# Side-chain swaps in a minibinder for a GNAT acetyltransferase

The binder covers a patch of strands, loops and a short helical stretch, where hydrophobic side chains lie beside charged ones. This surface belongs to a GNAT family acetyltransferase from Bacillota. Every complex here is modelled, and every binding outcome is predicted rather than measured.

Target sequence: MVTLRKMNKSDVPILYNMAMRSFEPDYDKYGVYPPLLKTKTKSFLPPLMFGKVILADDKIIGGAFVVGIGKKGEIGAIFIDPIHQKKGYGQQIMLEIEKQYPKVRKWKLETPGDSFGLHRFYESLGYIKTGEMKDQKSGIVGFIYEKNL

Starting binder, 70 residues: MNFEYGISKSFLSRMLLYIEIKLEAFSQELYKKVMKKKEELEKKGKNIDTLPKIVVWADDILEKYFEENQ

Predicted starting complex, target first:
């Protein structure tokens, strides 16, 4: 059973390490970690007020950064410790985020344009590609996905 | 399940908007201070490079306000 709770400062060490592990394949490929991770201080770039701890059967499995304002929500990041991946948690996490923001009618997220598995995953949950953007620094193309409830 | 490699300008902007709304509700003086700094940085045309710093700075201001008024 997946649940979410507010991320506190005391959660950061374990969640940071989980995030580092989850992005290790990307680091091997690109030579850098995502800006989400502040490696100098072993912390997260987004303020913790937007952070969620993800639990499965009372065990911490990962984290997320989410913002909701009125009827609009945006998912900034989701990471799951690799040892807990490919166990069907992804769909449960996305549905639980929606439940915790019941006023939100439109969700937005961005995902890499070459992550075809993630595209199929979000589409299976009712997300539709609505645009593309290119990161000016890296040149990496991202796809914009939205879901109307 | 890995997020987009960079934190999007959209997500950064929405976090800042949330903080601005909270500041406006609790302290017009702090709200005006944050909006003034945002305007100064926008005039310099460096929003993408400085937006994460504004978000962190604005969050620090809001956090300090709650510590002093608890």
């Amino acid at each position: 059973m997946v649940t979410l709770r507010k991320m506190n400062k005391s959660d950061v060490p374990i969640l940071y390490n989980m995030a580092m592990r989850s992005f290790e394949p990307d680091y091997d490929k690109y030579g850098v970690y995502p800006p989400l991770l502040k490696t100098k201080t072993k912390s997260f770039l987004p303020p913790l007020m937007f952070g969620k701890v993800i639990l499965a059967d009372d065990k911490i499995i990962g984290g997320a950064f989410v913002v909701g304002i009125g009827k609009k929500g945006e998912i900034g990041a989701i990471f799951i410790d690799p040892i807990h991946q490919k166990k069907g948690y992804g769909q449960q996490i996305m549905l639980e985020i929606e439940k915790q923001y019941p006023k939100v009618r439109k969700w937005k997220l961005e995902t890499p344009g070459d992550s075809f598995g993630l595209h199929r995953f979000y589409e299976s949950l009712g997300y539709i590609k609505t645009g593309e953007m290119k990161d000016q620094k890296s040149g990496i193309v991202g796809f914009i996905y939205e879901k109307n409830l | 399940m890995n997020f987009e490699y960079g934190i999007s300008k959209s997500f950064l902007s929405r976090m800042l908007l949330y903080i601005e709304i909270k500041l406006e509700a609790f302290s017009q003086e702090l709200y005006k201070k944050v909006m003034k700094k945002k305007e100064e940085l926008e005039k310099k045309g460096k929003n993408i490079d400085t937006l994460p710093k504004i978000v962190v700075w604005a969050d620090d201001i809001l956090e300090k306000y709650f510590e002093e008024n608890q």

Each round swaps binder residues in the parent, the best design so far. The residues they contact are always the target's.

## Round 1: Y5W/F11Q

Y5, in the binder's opening loop, touches D26, Y30, V32 and P34. F11, in helix 1, rests on strand residues F65–V67 and E74–G76. What do tryptophan and glutamine do here?

Predicted affinity is far lower, and no reliable pose emerges. Polar glutamine probably suits the largely hydrophobic strand patch poorly, though neither swap is isolated.

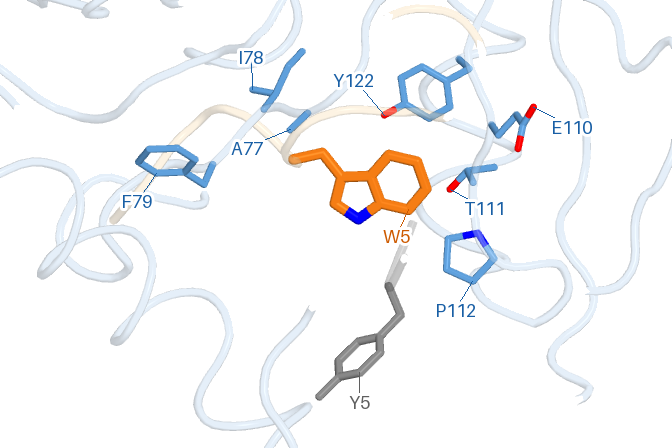
Y5W laid onto the parent's pose near target I78, F79 and Y122, with the old side chain gray, the new orange and target residues blue. These views use one predicted model apiece and draw its polar contacts as dashes; some don't hold up in repeat predictions, and the text doesn't count them.

## Round 2: M1V/E4R/F11K

In the loop, M1 touches F121 and E4 sits beside the like-charged E110. What if both change while lysine replaces F11 on the strands?

The calculation strongly disfavors the trio and cannot place it confidently. Burying lysine's charge may outweigh any relief near E110.

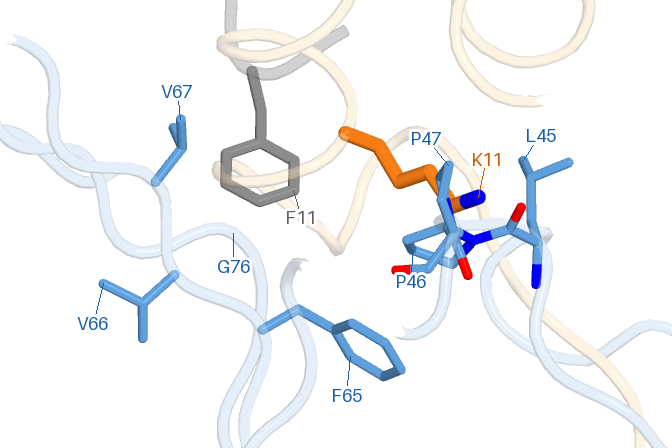
F11K laid onto the parent's pose, near target P46, F65 and V67.

## Round 3: Y5K/G6V/F11L

Y5 lies against Y30 and P34, G6 grazes P35, and F11 covers the strands. How do lysine, valine and leucine compare?

They give much lower predicted affinity and an uncertain pose. Leucine may not replace a flat ring, or valine may restrict the loop.

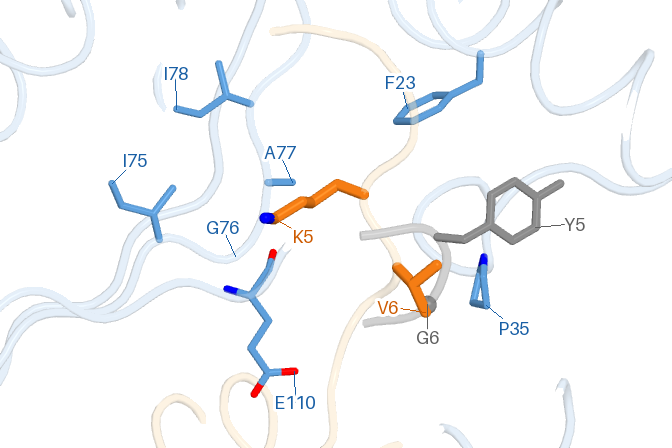
Y5K/G6V laid onto the parent's pose, near target F23, P35 and A77.

## Round 4: Y5N

Besides its ring contacts, Y5 hydrogen-bonds to the V32 backbone. What happens with the smaller asparagine?

Predicted affinity is about the same, and the starting design remains the parent. N5 only brushes P35, suggesting that the tyrosine's contacts contribute little.

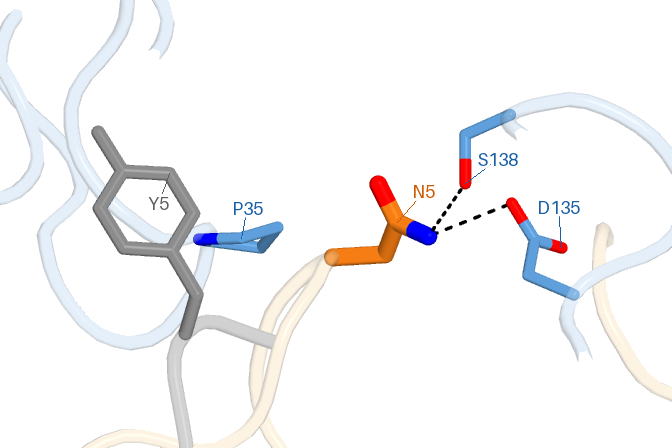
Y5N near target P35, D135 and S138, with the parent laid onto the new pose.

## Round 5: D59A

D59, in helix 3, lies against P47. What follows from trimming it to alanine?

Predicted affinity is far higher, and this becomes the parent. A59 still touches P47, while binder L62 and E63 now reach M49. Y18 leaves M49, and N2 and Y5 lose hydrogen bonds to the target backbone. A methyl group probably suits the nonpolar proline ring better than a carboxylate, which is costly to strip of water.

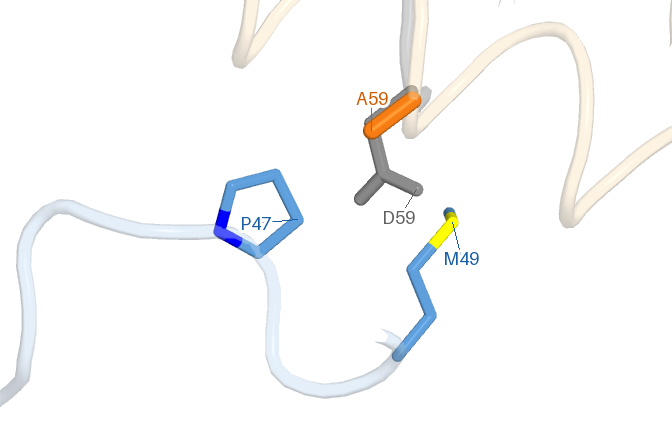
D59A beside target P47 and M49.

## Round 6: Y5F/I7Y/R14K

Y5 touches D26, Y30, P34 and I140, and its loop neighbor I7 touches L36 and P46. R14, in helix 1, lies on V67 and I69 near the positive K72. How does swapping all three fare?

The calculation has no clear preference, so the parent stays. F5 meets G76 and A77, Y7 meets P35, and K14 adds a salt bridge with E74. Gains and losses may cancel.

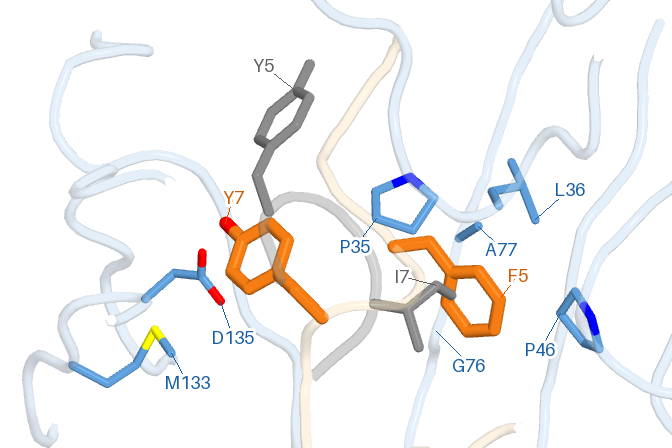
Y5F/I7Y near target P35, G76 and A77, with the parent laid onto the new pose.

## Round 7: F11T/M15I

F11 sits on the strands, and M15, a turn later, touches P46, P47 and F50. What do two beta-branched residues do?

Predicted affinity is far lower, with no dependable pose. Threonine may leave the ring's space unfilled, and branching near the backbone may strain helix 1.

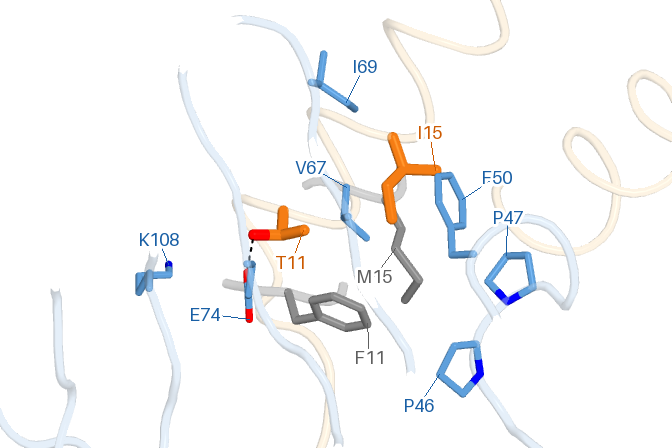
F11T/M15I near target P46, F50, V67 and E74.

## Round 8: F11L/I21V/A59L

F11 covers the strands, I21 in helix 1 skims I69, and A59 meets P47. What if all three change size but stay hydrophobic?

The variant is strongly disfavored by the calculation, and its placement is unresolved. As in round 3, leucine may fit position 11 poorly, although crowding at 59 could contribute.

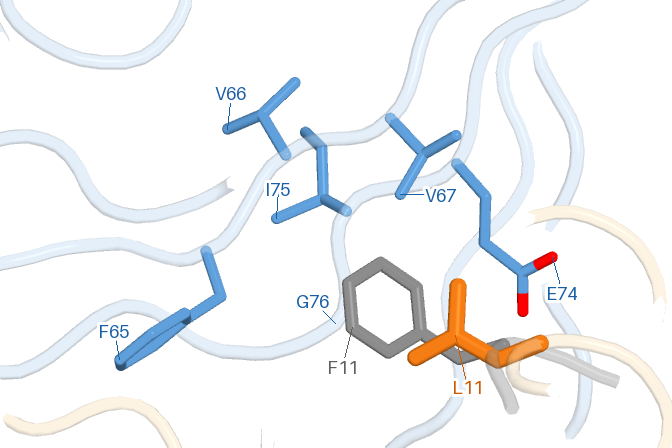
F11L against target F65–V67 and E74–G76.

## Round 9: Y5F/F11W/R14Y

Y5 contacts Y30 and P34, F11 the strands, and R14 both V67 and I69. How does an all-aromatic set perform?

Its predicted affinity is much lower. F5 lies against M133, I140 and G142, and Y14 hydrogen-bonds to the I69 and K72 backbones. W11 reaches P46 but loses V66 and I75, and neither it nor binder S10 hydrogen-bonds to E74 any longer. The bulkier ring may unseat the start of the helix.

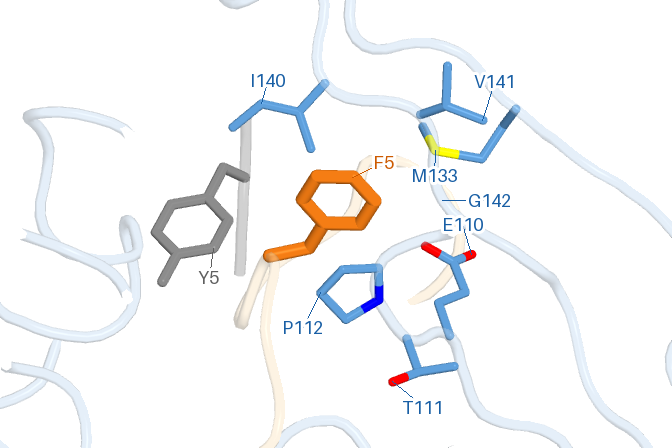
Y5F near target M133, I140 and G142.

## Round 10: F3H/L17E/P52A

Loop residue F3 has no lasting contact, L17 in helix 1 touches I69, and P52 in helix 3 touches L45. What comes of these scattered swaps?

The calculation favors them, and all three enter the parent. H3 remains free, E17 and A52 keep the old partners, and Y5 picks up V32. The contacts do not clearly explain the gain.

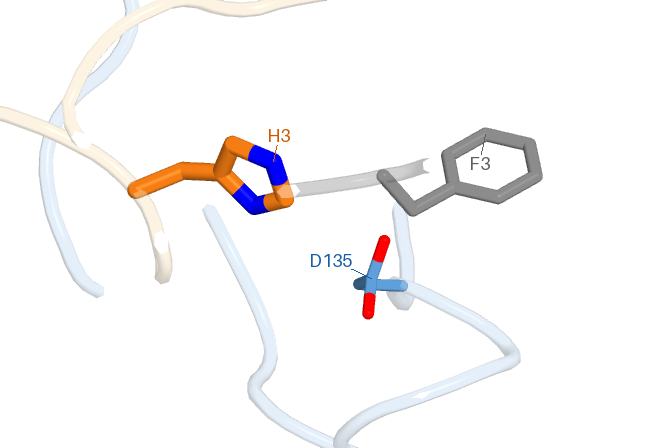
F3H near target D135, with the parent laid onto the new pose.

## Round 11: K32E

K32, in helix 2, has no regular partner on the target. Does reversing its charge matter?

Predicted affinity is essentially unchanged, and the swap is not kept. E32 also stays free, which likely explains the indifference, though M1 loses I78 and Y5 loses V32.

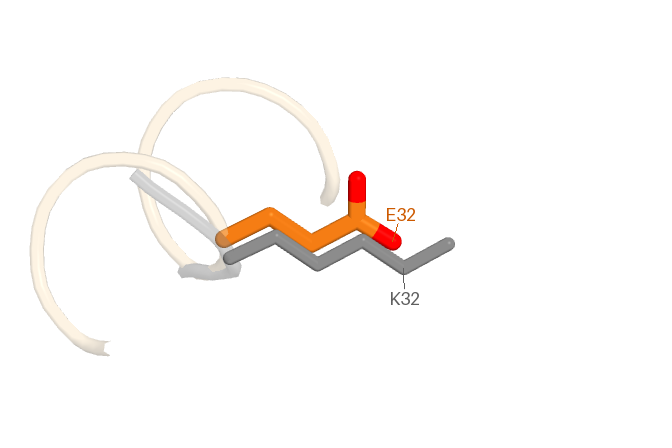
K32E, with no target residue near enough to draw.

## Round 12: H3V/E24K

Neither H3 in the loop nor E24 in helix 1 consistently touches the target. What do valine and lysine change?

Predicted affinity is higher, making this the parent. The pose shifts: V3 rests on L37, M1 on F44 and Y5 on Y33, while N2 and target K38 form a backbone hydrogen bond. M15 leaves P46, and K24 stays free. Valine may settle the loop on a hydrophobic neighbor, but its effect cannot be separated from E24K.

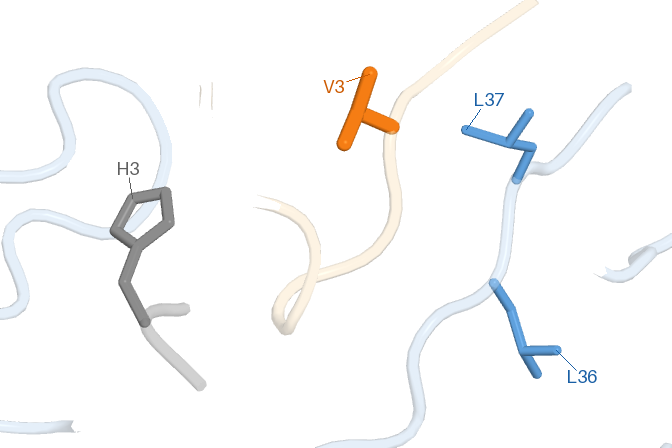
H3V beside target L36 and L37, with the parent laid onto the new pose.

## Round 13: N2F/S10D

N2 pairs with the K38 backbone, and S10 in helix 1 hydrogen-bonds to E74 and K108. How do a ring and an acid compare?

The pair is disfavored by the calculation. In a shifted pose, F2 reaches I78, I80 and F121, while the loop releases F44, Y33 and P35. D10 forms a salt bridge with K108 but sits near E74 and E110, so repulsion may be part of the cost.

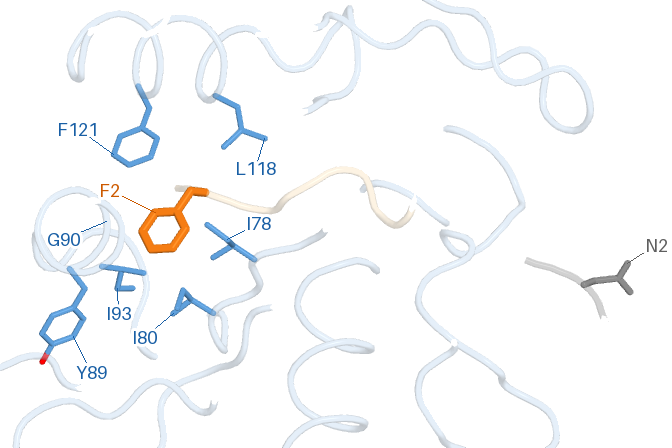
N2F near target I78, I80 and F121, with the parent laid onto the new pose.

## Round 14: F11Y/V56F/A59F

F11 occupies the strand patch. In helix 3, V56 lightly brushes L37, F44 and P47, and A59 rests on P47. What if all three grow?

Predicted affinity is far lower. Y11 keeps the strand contacts and adds a hydrogen bond to the V66 backbone, F56 covers L45–P47, and F59 adds M49. However, the pose shifts and the loop loses F44, K38 and Y33, perhaps because the added bulk displaces the binder.

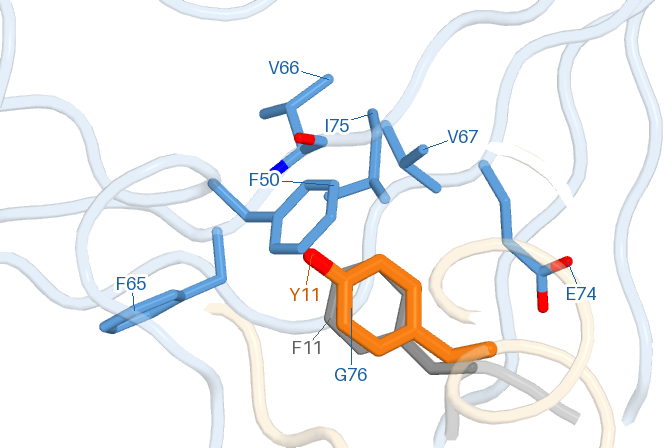
F11Y among target F50, F65–V67 and E74–G76.

## Round 15: F11A/M15W/L62Y

F11 lies on the strands, M15 on F50 and V67, and L62 in helix 3 on M49. What happens when one ring goes and two arrive elsewhere?

The calculation strongly disfavors this and finds no convincing pose. The new rings probably cannot fill the gap at position 11.

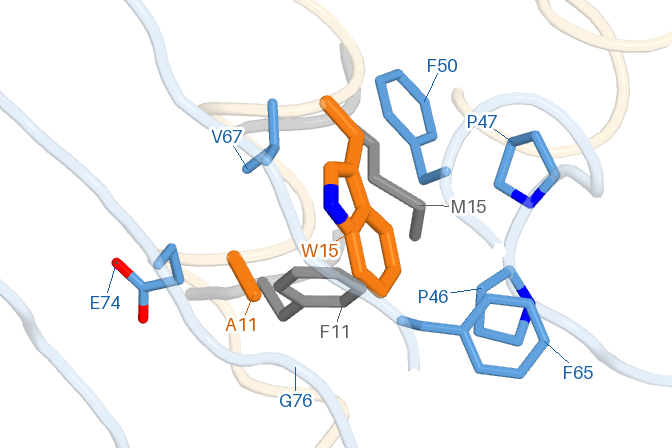
F11A/M15W near target F50, F65 and V67.

## Round 16: E4W

Loop residue E4 now forms a salt bridge with K38. How does tryptophan fare there?

Predicted affinity is lower. The pose shifts, with W4 on P112 and M1 on G90 and F121, and loop contacts with F44 and K38 are lost. The acid may help hold the loop in place.

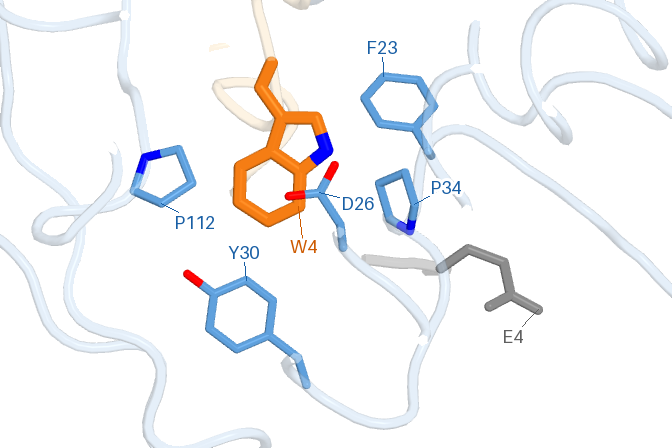
E4W near target F23, Y30 and P112, with the parent laid onto the new pose.

## Round 17: F11D/Y18H/E63Q

F11 covers the strands, Y18 in helix 1 touches F50, V67 and I69, and E63 in helix 3 hydrogen-bonds to the M49 backbone. What does this combination do?

It gives much lower predicted affinity. The binder moves, and although H18 keeps its partners, Q63 disengages. D11 rests only on G76, close to the negative E74, so lost packing and repulsion are plausible causes.

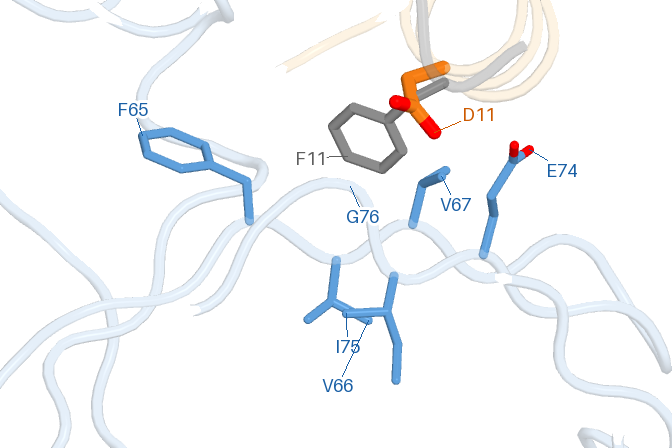
F11D beside target F65–V67 and E74–G76.

## Round 18: F11H

F11 spans F65–V67 and E74–G76, and its backbone hydrogen-bonds to E74. What does histidine alone do?

The calculation disfavors it. The pose shifts, and H11 touches only E74 and G76, without the hydrogen bond. This isolated swap suggests that a smaller, more polar ring covers the hydrophobic strand less well.

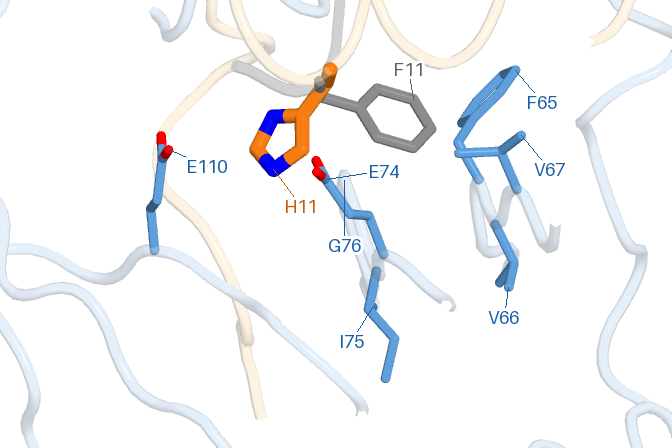
F11H near target F65, V67, E74 and G76.

## Round 19: Y5V/M15K

Y5 touches Y33, while M15 sits against F50 and V67. What follows with valine and lysine?

Predicted affinity is far lower, no trustworthy pose appears, and the parent stays. Since position 5 tolerates asparagine in an earlier parent, a charge against hydrophobic F50 and V67 is the likelier cause.

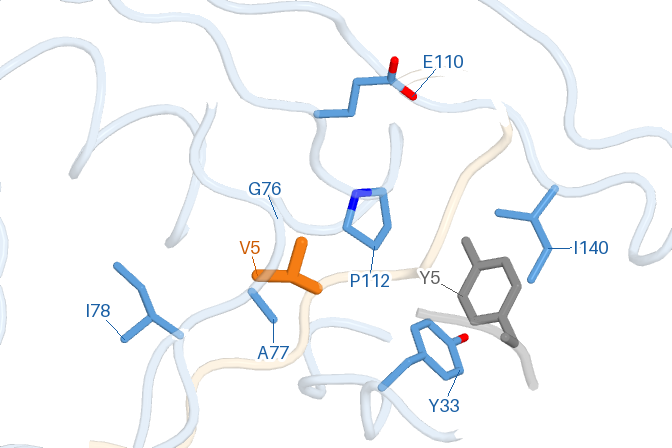
Y5V laid onto the parent's pose, near target Y33, A77 and E110.

## What this target wants from a binder

The best design by prediction comes from round 12 and carries F3V/L17E/E24K/P52A/D59A. Its predicted affinity is far higher than the start's, and its interface is modelled with confidence.

Final binder: MNVEYGISKSFLSRMLEYIEIKLKAFSQELYKKVMKKKEELEKKGKNIDTLAKIVVWAADILEKYFEENQ

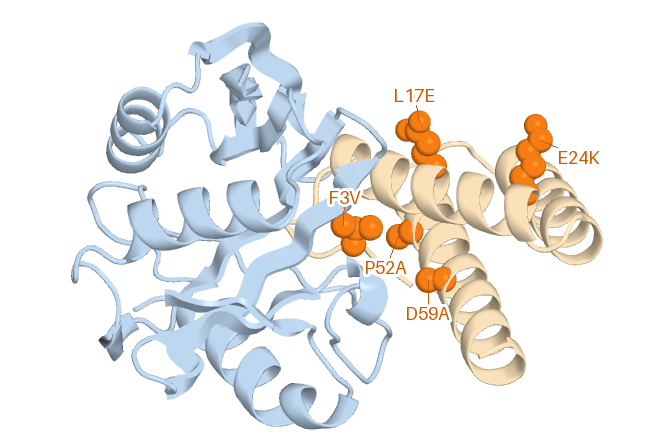
The final complex, with the target pale blue, the binder pale orange and side chains that differ from the start as orange spheres.

The predictions favor phenylalanine at binder position 11, spread across target F65–V67 and E74–G76. Every variant replacing it is disfavored, although only histidine is tested alone. Around it, the favored design places hydrophobic M15, Y18 and I19 over the patch formed by target F50, V67 and I69. Small, neutral S10 hydrogen-bonds to target E74 and K108, and positive R14 pairs with E74.

In helix 3, the calculation prefers alanine to aspartate at 59 against target P47, the clearest single gain, with binder L62 and E63 beside target M49. The favored opening loop puts a small hydrophobic residue at 3 against target L37 and an acid at 4 against target K38. Positions 5 and 32 appear more permissive.

The predictions argue against charge at 11 or 15, an acid at 10 and extra bulk facing target P47, though these warnings rest on combined swaps. Added contacts alone do not ensure higher predicted affinity, particularly when they displace existing ones.